# Reading a nanobody interface with a DUF1918 domain-containing protein

The target, a DUF1918 domain-containing protein or one domain of it, has this sequence: MRATVGDQLVQHGRVVGQHDKVGEIVEILGQEGHPPYRVRFEDGHEGLCSPGPDTEIRHKDTAR

Our starting binder is a nanobody of 126 residues: QVQLQESGGGLVAAGGSLRLSCAASGNTSRINFMGWYRQAPGKERELVASISSGGYTEYADSVKGRFTISRDNAKNTVYLAMASLKPEDTAVYYCAAANPGSFDFDPRNPDDWDYWGQGTQVTVSS

In silico complex, binder last:
Amino acid sequence: MRATVGDQLVQHGRVVGQHDKVGEIVEILGQEGHPPYRVRFEDGHEGLCSPGPDTEIRHKDTAR
Amino acid sequence: QVQLQESGGGLVAAGGSLRLSCAASGNTSRINFMGWYRQAPGKERELVASISSGGYTEYADSVKGRFTISRDNAKNTVYLAMASLKPEDTAVYYCAAANPGSFDFDPRNPDDWDYWGQGTQVTVSS
Repeated sequence: MRATVGDQLVQHGRVVGQHDKVGEIVEILGQEGHPPYRVRFEDGHEGLCSPGPDTEIRHKDTAR
Repeated sequence: QVQLQESGGGLVAAGGSLRLSCAASGNTSRINFMGWYRQAPGKERELVASISSGGYTEYADSVKGRFTISRDNAKNTVYLAMASLKPEDTAVYYCAAANPGSFDFDPRNPDDWDYWGQGTQVTVSS
């Protein structure tokens, strides 16, 4: 999986009523665009993400 | 489930070295982060080092240049090489692991880790 700064990571909810979680990639910590990524969430905090099967990348230019 | 088993702790003189090992068993194919924490008497548990499945590492400032974390993914085992040990390194050292799909993971927050070992004592004599 490859991403760039500014892309969004979306973790889909697994159960009815569980909302998707969204974060913006602010730093690439792996080599060559690979995880882990530093991600900024809507409340402004940052965390690390290595995307699992429930996580998709929305590239900034294709997120229309 | 994942079970973690540490080994390699003990008593060592200041300036000495130890190598800790932690073997994971169970549903280990999904483990993304592994790491080491320590807790000295009267202190809070703190991150020592973490490593992702792809080899990205973080270290506590107090151990940089002295400790090296490494990982053998084929054996599901993480190692901590500790050199130039000081009496302040005396603590119980805990192995920890986290699944992939941790969307908001902070290796410095103990609550973000999914699995913990029982701990191994490291004692550094002056």

The site spans several target strands and their neighbouring loops. The strands mix nonpolar side chains, such as Leu9, Val22, Phe41 and Leu48, with polar and charged ones, such as Gln11, Lys21, Arg38 and His45. The target's loops add Leu29, Pro36 and the stretch from Ser50 to Pro53.

Every structure and every shift in binding here comes from a computational model judging predicted interfaces, and none is measured. Residues are numbered sequentially along each chain, without an antibody numbering scheme. All changes are in the binder, whose recognition loops are CDR1, CDR2 and CDR3. Each design is built on the running best, initially the starting nanobody, and compared with it.

## CDR2, CDR3 and the target's strands

Where does p.Ser52Ala + p.Phe103Ile stand against the starting nanobody in predicted binding? Ahead of it, so both changes are carried forward.

The starting binder cannot be placed on the target with confidence, whereas this one can. In CDR2, Ala52 rests against target Pro36. In CDR3, Ile103 settles among target Leu9, Gln11, Lys21, Val22, Phe41, Cys49 and Thr55, with a backbone hydrogen bond to Gln11. Alanine plausibly suits a nonpolar proline ring, and isoleucine a largely greasy patch, but this design alone cannot divide the credit.

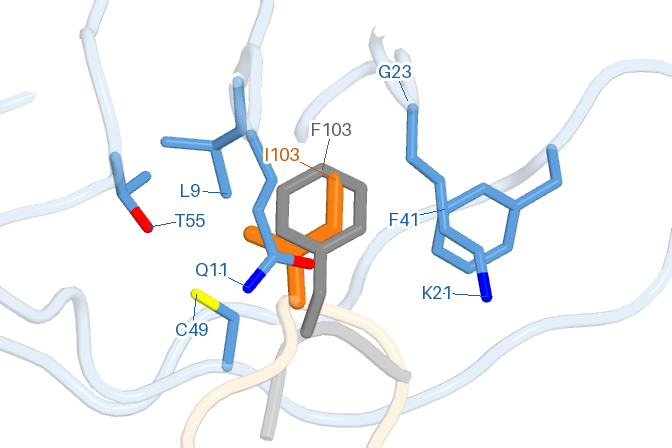
The p.Phe103Ile change, with the old side chain gray, the new one orange and target residues blue, including Leu9, Gln11, Phe41 and Cys49. The close-ups each come from a single predicted structure, whose polar contacts are dashed; some don't hold up in repeat predictions, and the text doesn't count them.

Does p.Tyr56Trp + p.Ser102Pro show enhanced predicted affinity over the running best? No, it is diminished, and we keep neither change.

Tyr56 in CDR2 lies against target Leu29 and Pro36 and hydrogen bonds to Arg38, while Ser102 in CDR3 only grazes target Gln11 and Cys49. With a larger ring at one position and a stiffer backbone at the other, no reliable arrangement emerges. We cannot tell whether one change or the pairing is responsible.

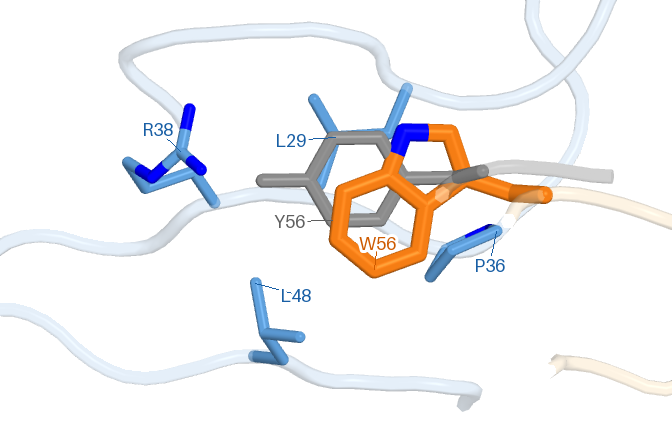
The p.Tyr56Trp change beside target Leu29, Pro36, Arg38 and Leu48.

What is the verdict on p.Gly101Ser + p.Ile103Thr? Unfavorable: predicted binding is weaker.

Binder Gly101 and Ile103 both make backbone hydrogen bonds to target Gln11, and once they are replaced the binder's placement becomes uncertain. Threonine would bring a hydroxyl and less nonpolar surface to the patch around target Leu9 and Phe41, while serine allows fewer backbone shapes than glycine. Either could account for the loss.

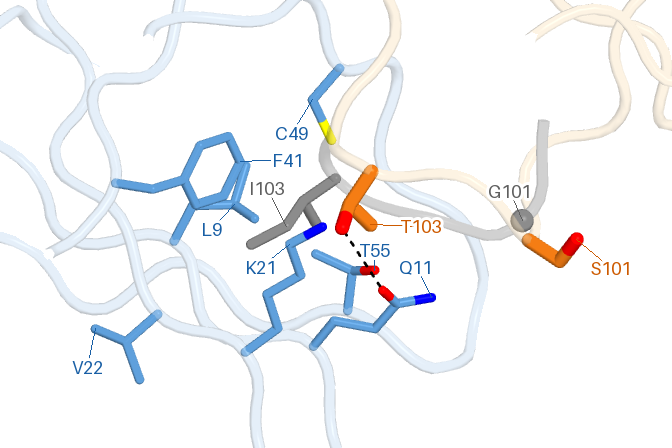
The changes p.Gly101Ser + p.Ile103Thr among target residues including Leu9, Gln11, Val22 and Phe41.

## CDR1 and the length of CDR3

Would you tell me where p.Thr28Ile stands in modelled binding? About level with the running best, which stays as it is.

Neither threonine nor isoleucine at this CDR1 position keeps a lasting contact with the target. The added nonpolar surface seems to have nothing to work on.

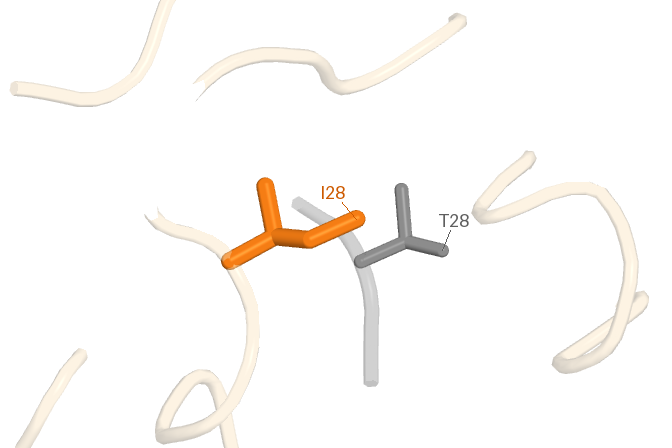
The p.Thr28Ile change, with no target residue near enough to draw.

Is predicted affinity enhanced by p.Gly101Gln? No, it is comparable, and glycine stays.

Binder Gln101 retains the backbone hydrogen bond to target Gln11 and adds one to Arg14. There appears to be room for a side chain in this arrangement, but the extra bond brings no clear gain, perhaps because it only replaces a bond to water.

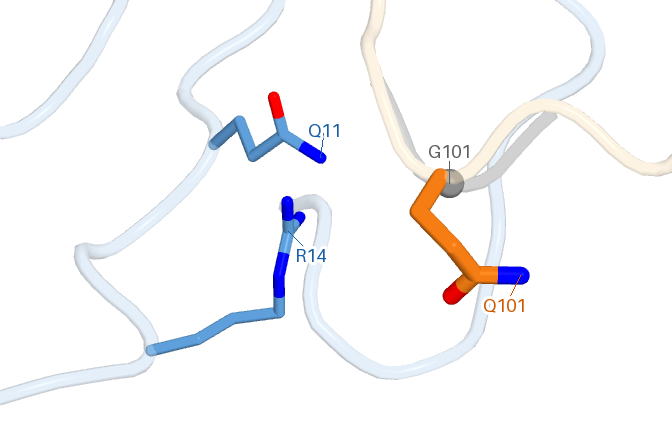
The p.Gly101Gln change with target Gln11 and Arg14.

What verdict does p.Ser102Phe receive? An unfavorable one, with weaker computed binding.

Binder Ser102 merely brushes target Gln11 and Cys49, yet phenylalanine leaves the complex without a dependable structure. Light contact need not mean spare room: the bulky ring may crowd the interface or distort CDR3.

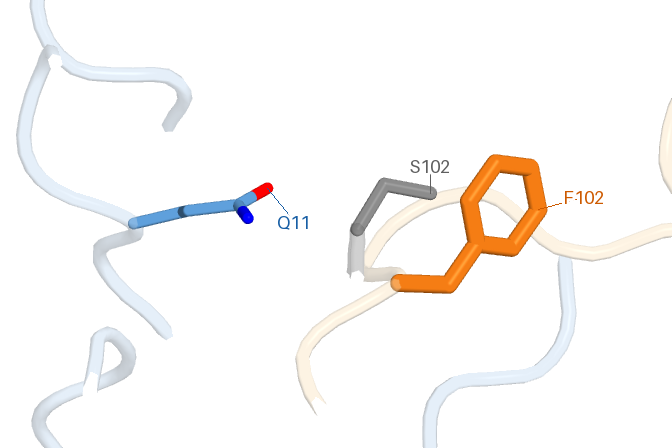
The p.Ser102Phe change next to target Gln11.

Where does p.Phe105Ile stand relative to the running best? Behind it in predicted binding.

Binder Phe105 both packs against target Leu48 and pairs with it through a hydrogen bond between their backbones. With isoleucine, the binder has no convincing position on the target. Being hydrophobic is apparently not enough here, and the flat ring may fit in a way that a branched side chain cannot.

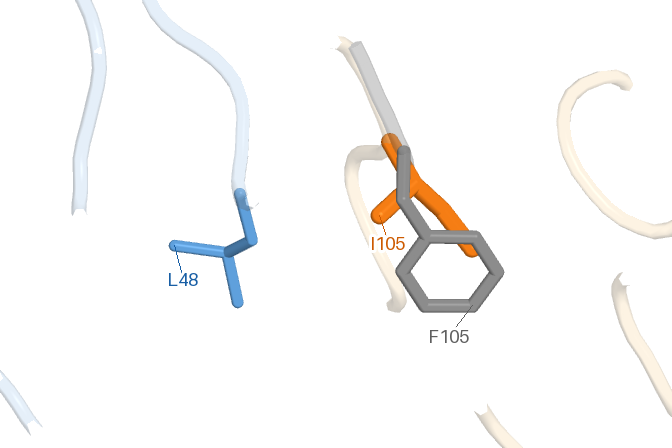
The p.Phe105Ile change beside target Leu48.

Does p.Phe33Tyr + p.Ser102Arg enhance the expected affinity? No, it diminishes it.

Phe33 in CDR1 sits against target Pro36, Leu48 and Ser50, where an added hydroxyl might be hard to accommodate. Arginine, meanwhile, puts a long, charged chain where binder Ser102 makes only glancing contact. The resulting complex is too uncertain to read, and neither change can be blamed alone.

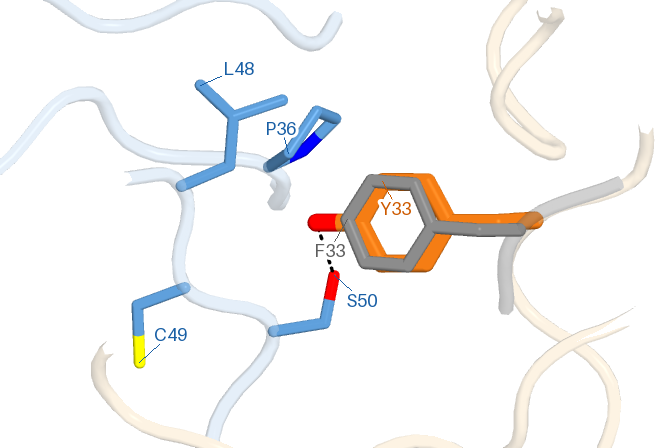
The p.Phe33Tyr change among target Pro36, Leu48, Cys49 and Ser50.

What is the binding verdict on p.Ser102Met + p.Asp104Glu? Unfavorable: the prediction is for weaker binding.

Binder Asp104 packs against target Lys21, Phe41 and His45, forming a salt bridge with the lysine and a hydrogen bond with the histidine. After the changes, no trustworthy placement remains. Glutamate keeps the charge but may overshoot those partners. Equally, methionine adds bulk in place of the lightly engaged binder Ser102, so the cause stays open.

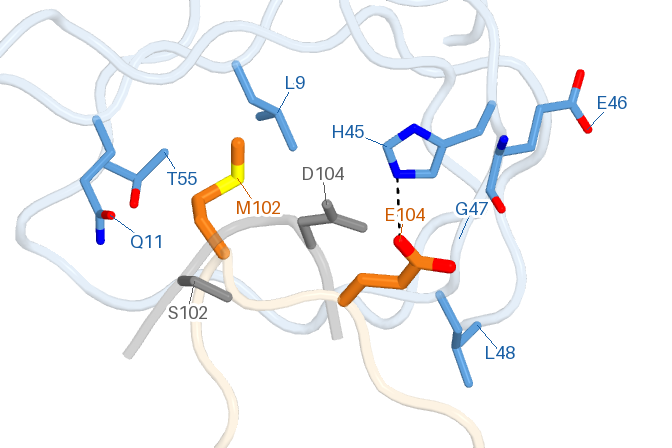
The changes p.Ser102Met + p.Asp104Glu with target residues including Leu9, Gln11, His45 and Leu48.

## Around target Ser50

Where does p.Asn32Ala + p.Pro100His stand in predicted binding? Far ahead, and it becomes the running best.

Binder Pro100 has no steady partner, whereas His100 hydrogen bonds to target Ser50. In CDR1, Asn32 packs against that same serine, and the smaller Ala32 hardly reaches it. Binder Gly101 also gains a hydrogen bond from its backbone to that of target Ser50. The improvement comes despite losing a salt bridge between binder Glu58 and target Arg38, along with the packing of binder Ile103 on target Thr55. The two changes may let CDR3 settle closer to the target loop, though their separate contributions are unknown.

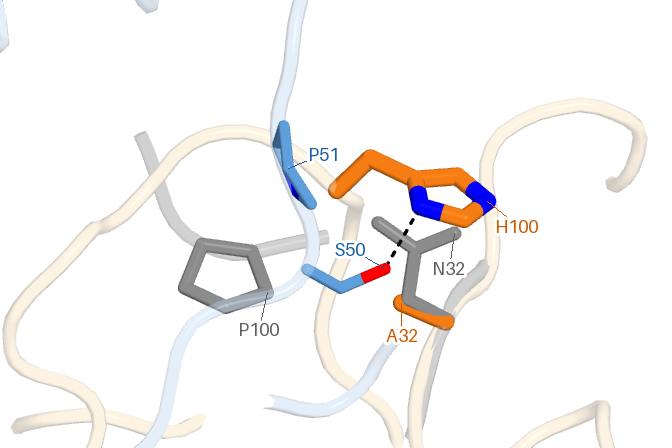
The changes p.Asn32Ala + p.Pro100His near target Ser50 and Pro51, with the old binder laid onto the new pose.

On this background, does p.Gly101Gln show enhanced predicted affinity? No, diminished, so glycine remains.

Binder Gln101 makes a backbone hydrogen bond to target Gln11 in place of glycine's backbone pairing with target Ser50. Binder His100 trades its hydrogen bond for packing on target Ser50, Pro51 and Gly52, and binder Ile103 loses its backbone bond to target Gln11. A previously neutral change now carries a cost, probably because this arrangement of the loop depends on glycine's small size or flexibility.

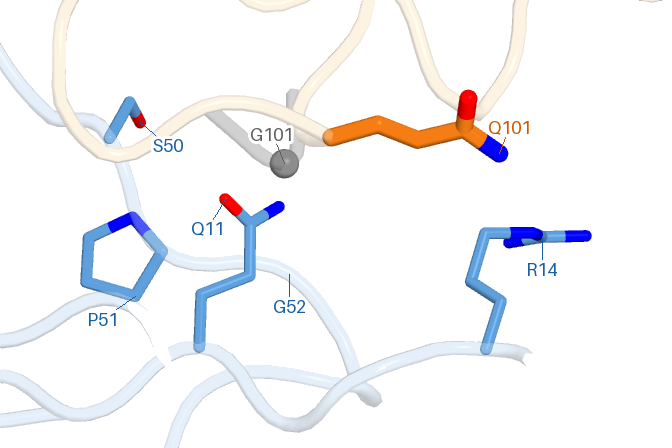
The p.Gly101Gln change with target Gln11, Arg14, Ser50, Pro51 and Gly52.

## The CDR2 patch and the middle of CDR3

What is the verdict on p.Tyr56Met? Strongly unfavorable, with far weaker predicted binding.

Binder Met56 still touches target Leu29 and Pro36, but lacks tyrosine's ring and its hydrogen bond to target Arg38. Contacts shift in CDR3 too. Binder Ser102 gains a backbone pairing with target Ser50, while binder Ile103 picks up target Thr55 and loses both Val22 and its backbone bond to Gln11. A flexible chain in CDR2 may brace the whole interface less well than a rigid ring.

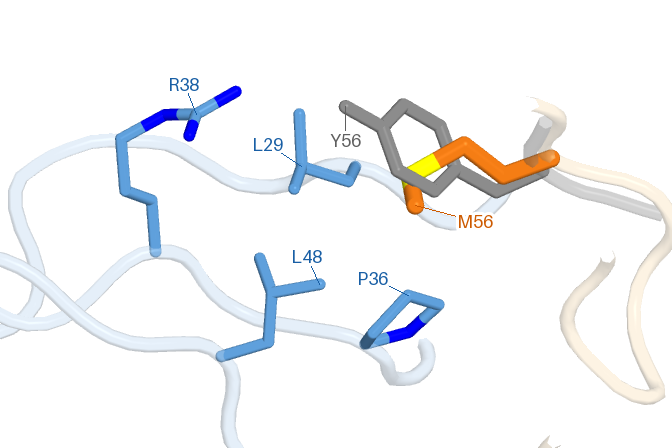
The p.Tyr56Met change beside target Leu29, Pro36, Arg38 and Leu48.

And where does p.Tyr56Trp stand on its own? Roughly level with the running best in computed binding, so tyrosine is retained.

Binder Trp56 keeps the packing on target Leu29 and Pro36 and extends it to Leu48. Like methionine, it gives up the hydrogen bond to target Arg38, yet it holds its ground. This suggests that a broad aromatic surface matters more than that bond.

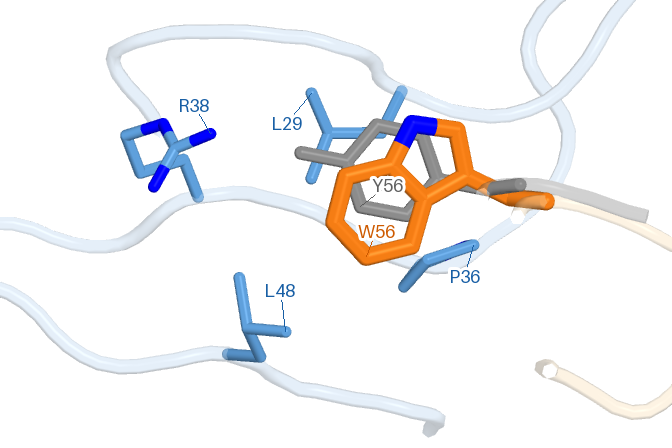
The p.Tyr56Trp change with target Leu29, Pro36, Arg38 and Leu48.

Does p.Ser102Pro alone show enhanced affinity over the running best? Yes, the modelled affinity is enhanced, and we carry proline forward.

Serine and proline both just skim target Gln11, Leu48, Cys49 and Ser50, so their own contacts do not explain the gain. Nearby, binder His100 exchanges its hydrogen bond to target Ser50 for packing on Ser50, Pro51 and Gly52, although that also happens in the less successful Gln101 design. Compact proline may hold CDR3 in a useful shape. Its earlier loss alongside Trp56 came before binder Ala32 and His100 were present, so its value may depend on its surroundings.

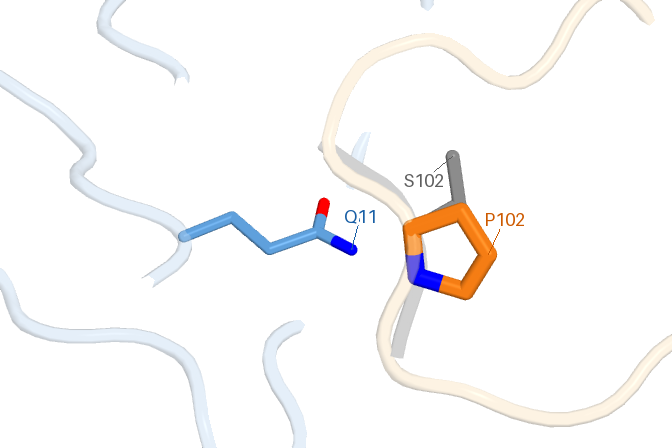
The p.Ser102Pro change next to target Gln11.

What verdict goes to p.Tyr56Trp + p.Arg108Gly? Indifferent: predicted binding shows no real change, and neither is kept.

By now binder Tyr56 rests on target Leu29 and Pro36 without the Arg38 bond, and tryptophan again adds target Leu48. Position 108 in CDR3 has no persistent target contact as either arginine or glycine. The result is consistent with one acceptable ring replacing another while the second change lies outside the interface.

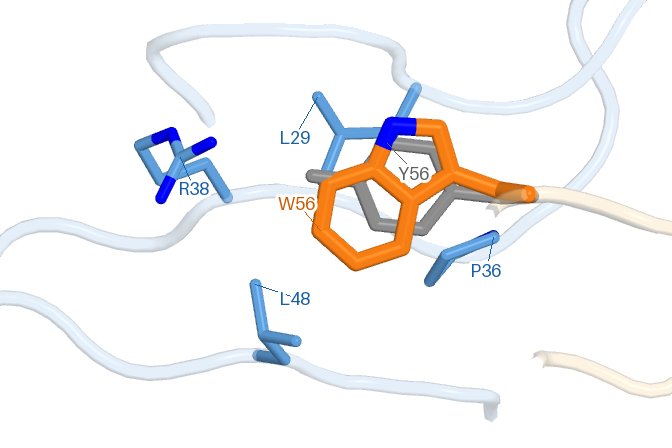
The p.Tyr56Trp change among target Leu29, Pro36, Arg38 and Leu48.

Where would you place p.Ile103Phe relative to the running best? Far behind it in predicted binding, so isoleucine stays.

The restored phenylalanine touches everything isoleucine does, plus target Val10, Gly23 and Thr55, but loses the backbone hydrogen bond to target Gln11. Binder His100 also comes away from target Pro51 and Gly52, and binder Gly101 loses a backbone bond to target Thr55. The ring probably takes up too much room for the rest of the loop to seat well. This design isolates the value of Ile103, and shows that wider contact need not mean a better fit.

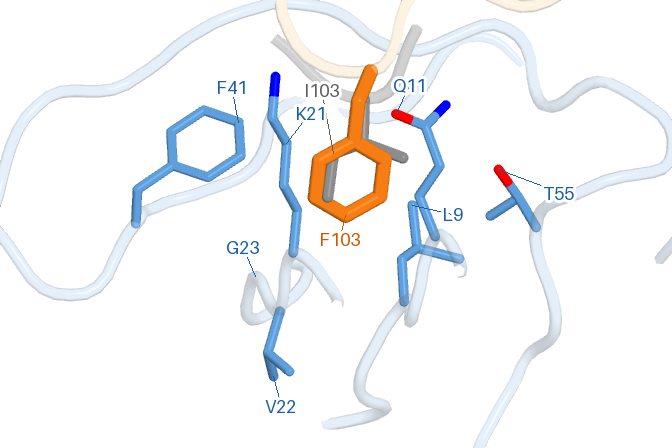
The p.Ile103Phe change among target residues including Leu9, Gln11, Gly23, Phe41 and Thr55.

## The whole interface

The best design overall carries p.Asn32Ala + p.Ser52Ala + p.Pro100His + p.Ser102Pro + p.Phe103Ile. It is predicted to bind far better than the starting nanobody, with moderate confidence in the modelled interface.

Its sequence is: QVQLQESGGGLVAAGGSLRLSCAASGNTSRIAFMGWYRQAPGKERELVASIASGGYTEYADSVKGRFTISRDNAKNTVYLAMASLKPEDTAVYYCAAANHGPIDFDPRNPDDWDYWGQGTQVTVSS

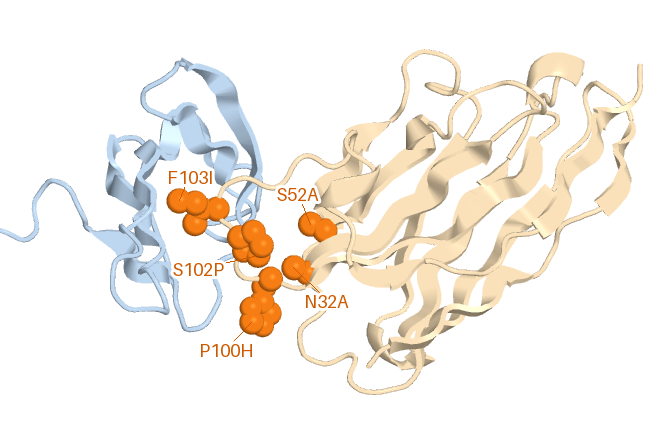
The whole final complex, with the target pale blue, the binder pale orange and side chains that differ from the start as orange spheres.

So what does this target want from a binder? The predictions favor an interface carried mainly by CDR3. Binder His100 lies along the target loop from Ser50 to Pro53, Gly101 pairs with that loop's backbone, and a compact proline follows at 102. Binder position 103 favors the branched, nonpolar isoleucine against target Leu9, Val22 and Phe41. The short acid of binder Asp104 meets target Lys21 and His45, while binder Phe105 and Pro107 cover target Leu48.

Around target Pro36, the predictions favor support from binder Phe33, a small Ala52 and an aromatic ring at 56, either tyrosine or tryptophan. The preferences at binder positions 32, 33, 52, 100 and 104 are less certain, since these change only in pairs.

In the binder, the predictions argue against bulky residues at 102, phenylalanine at 103, isoleucine at 105, methionine at 56, and glutamine at 101 once that backbone pairs with target Ser50. They show nothing to gain from the changes tried at binder positions 28 and 108. Above all, they favor side chains that fit their own patch while leaving the CDR3 backbone able to hydrogen bond with the target.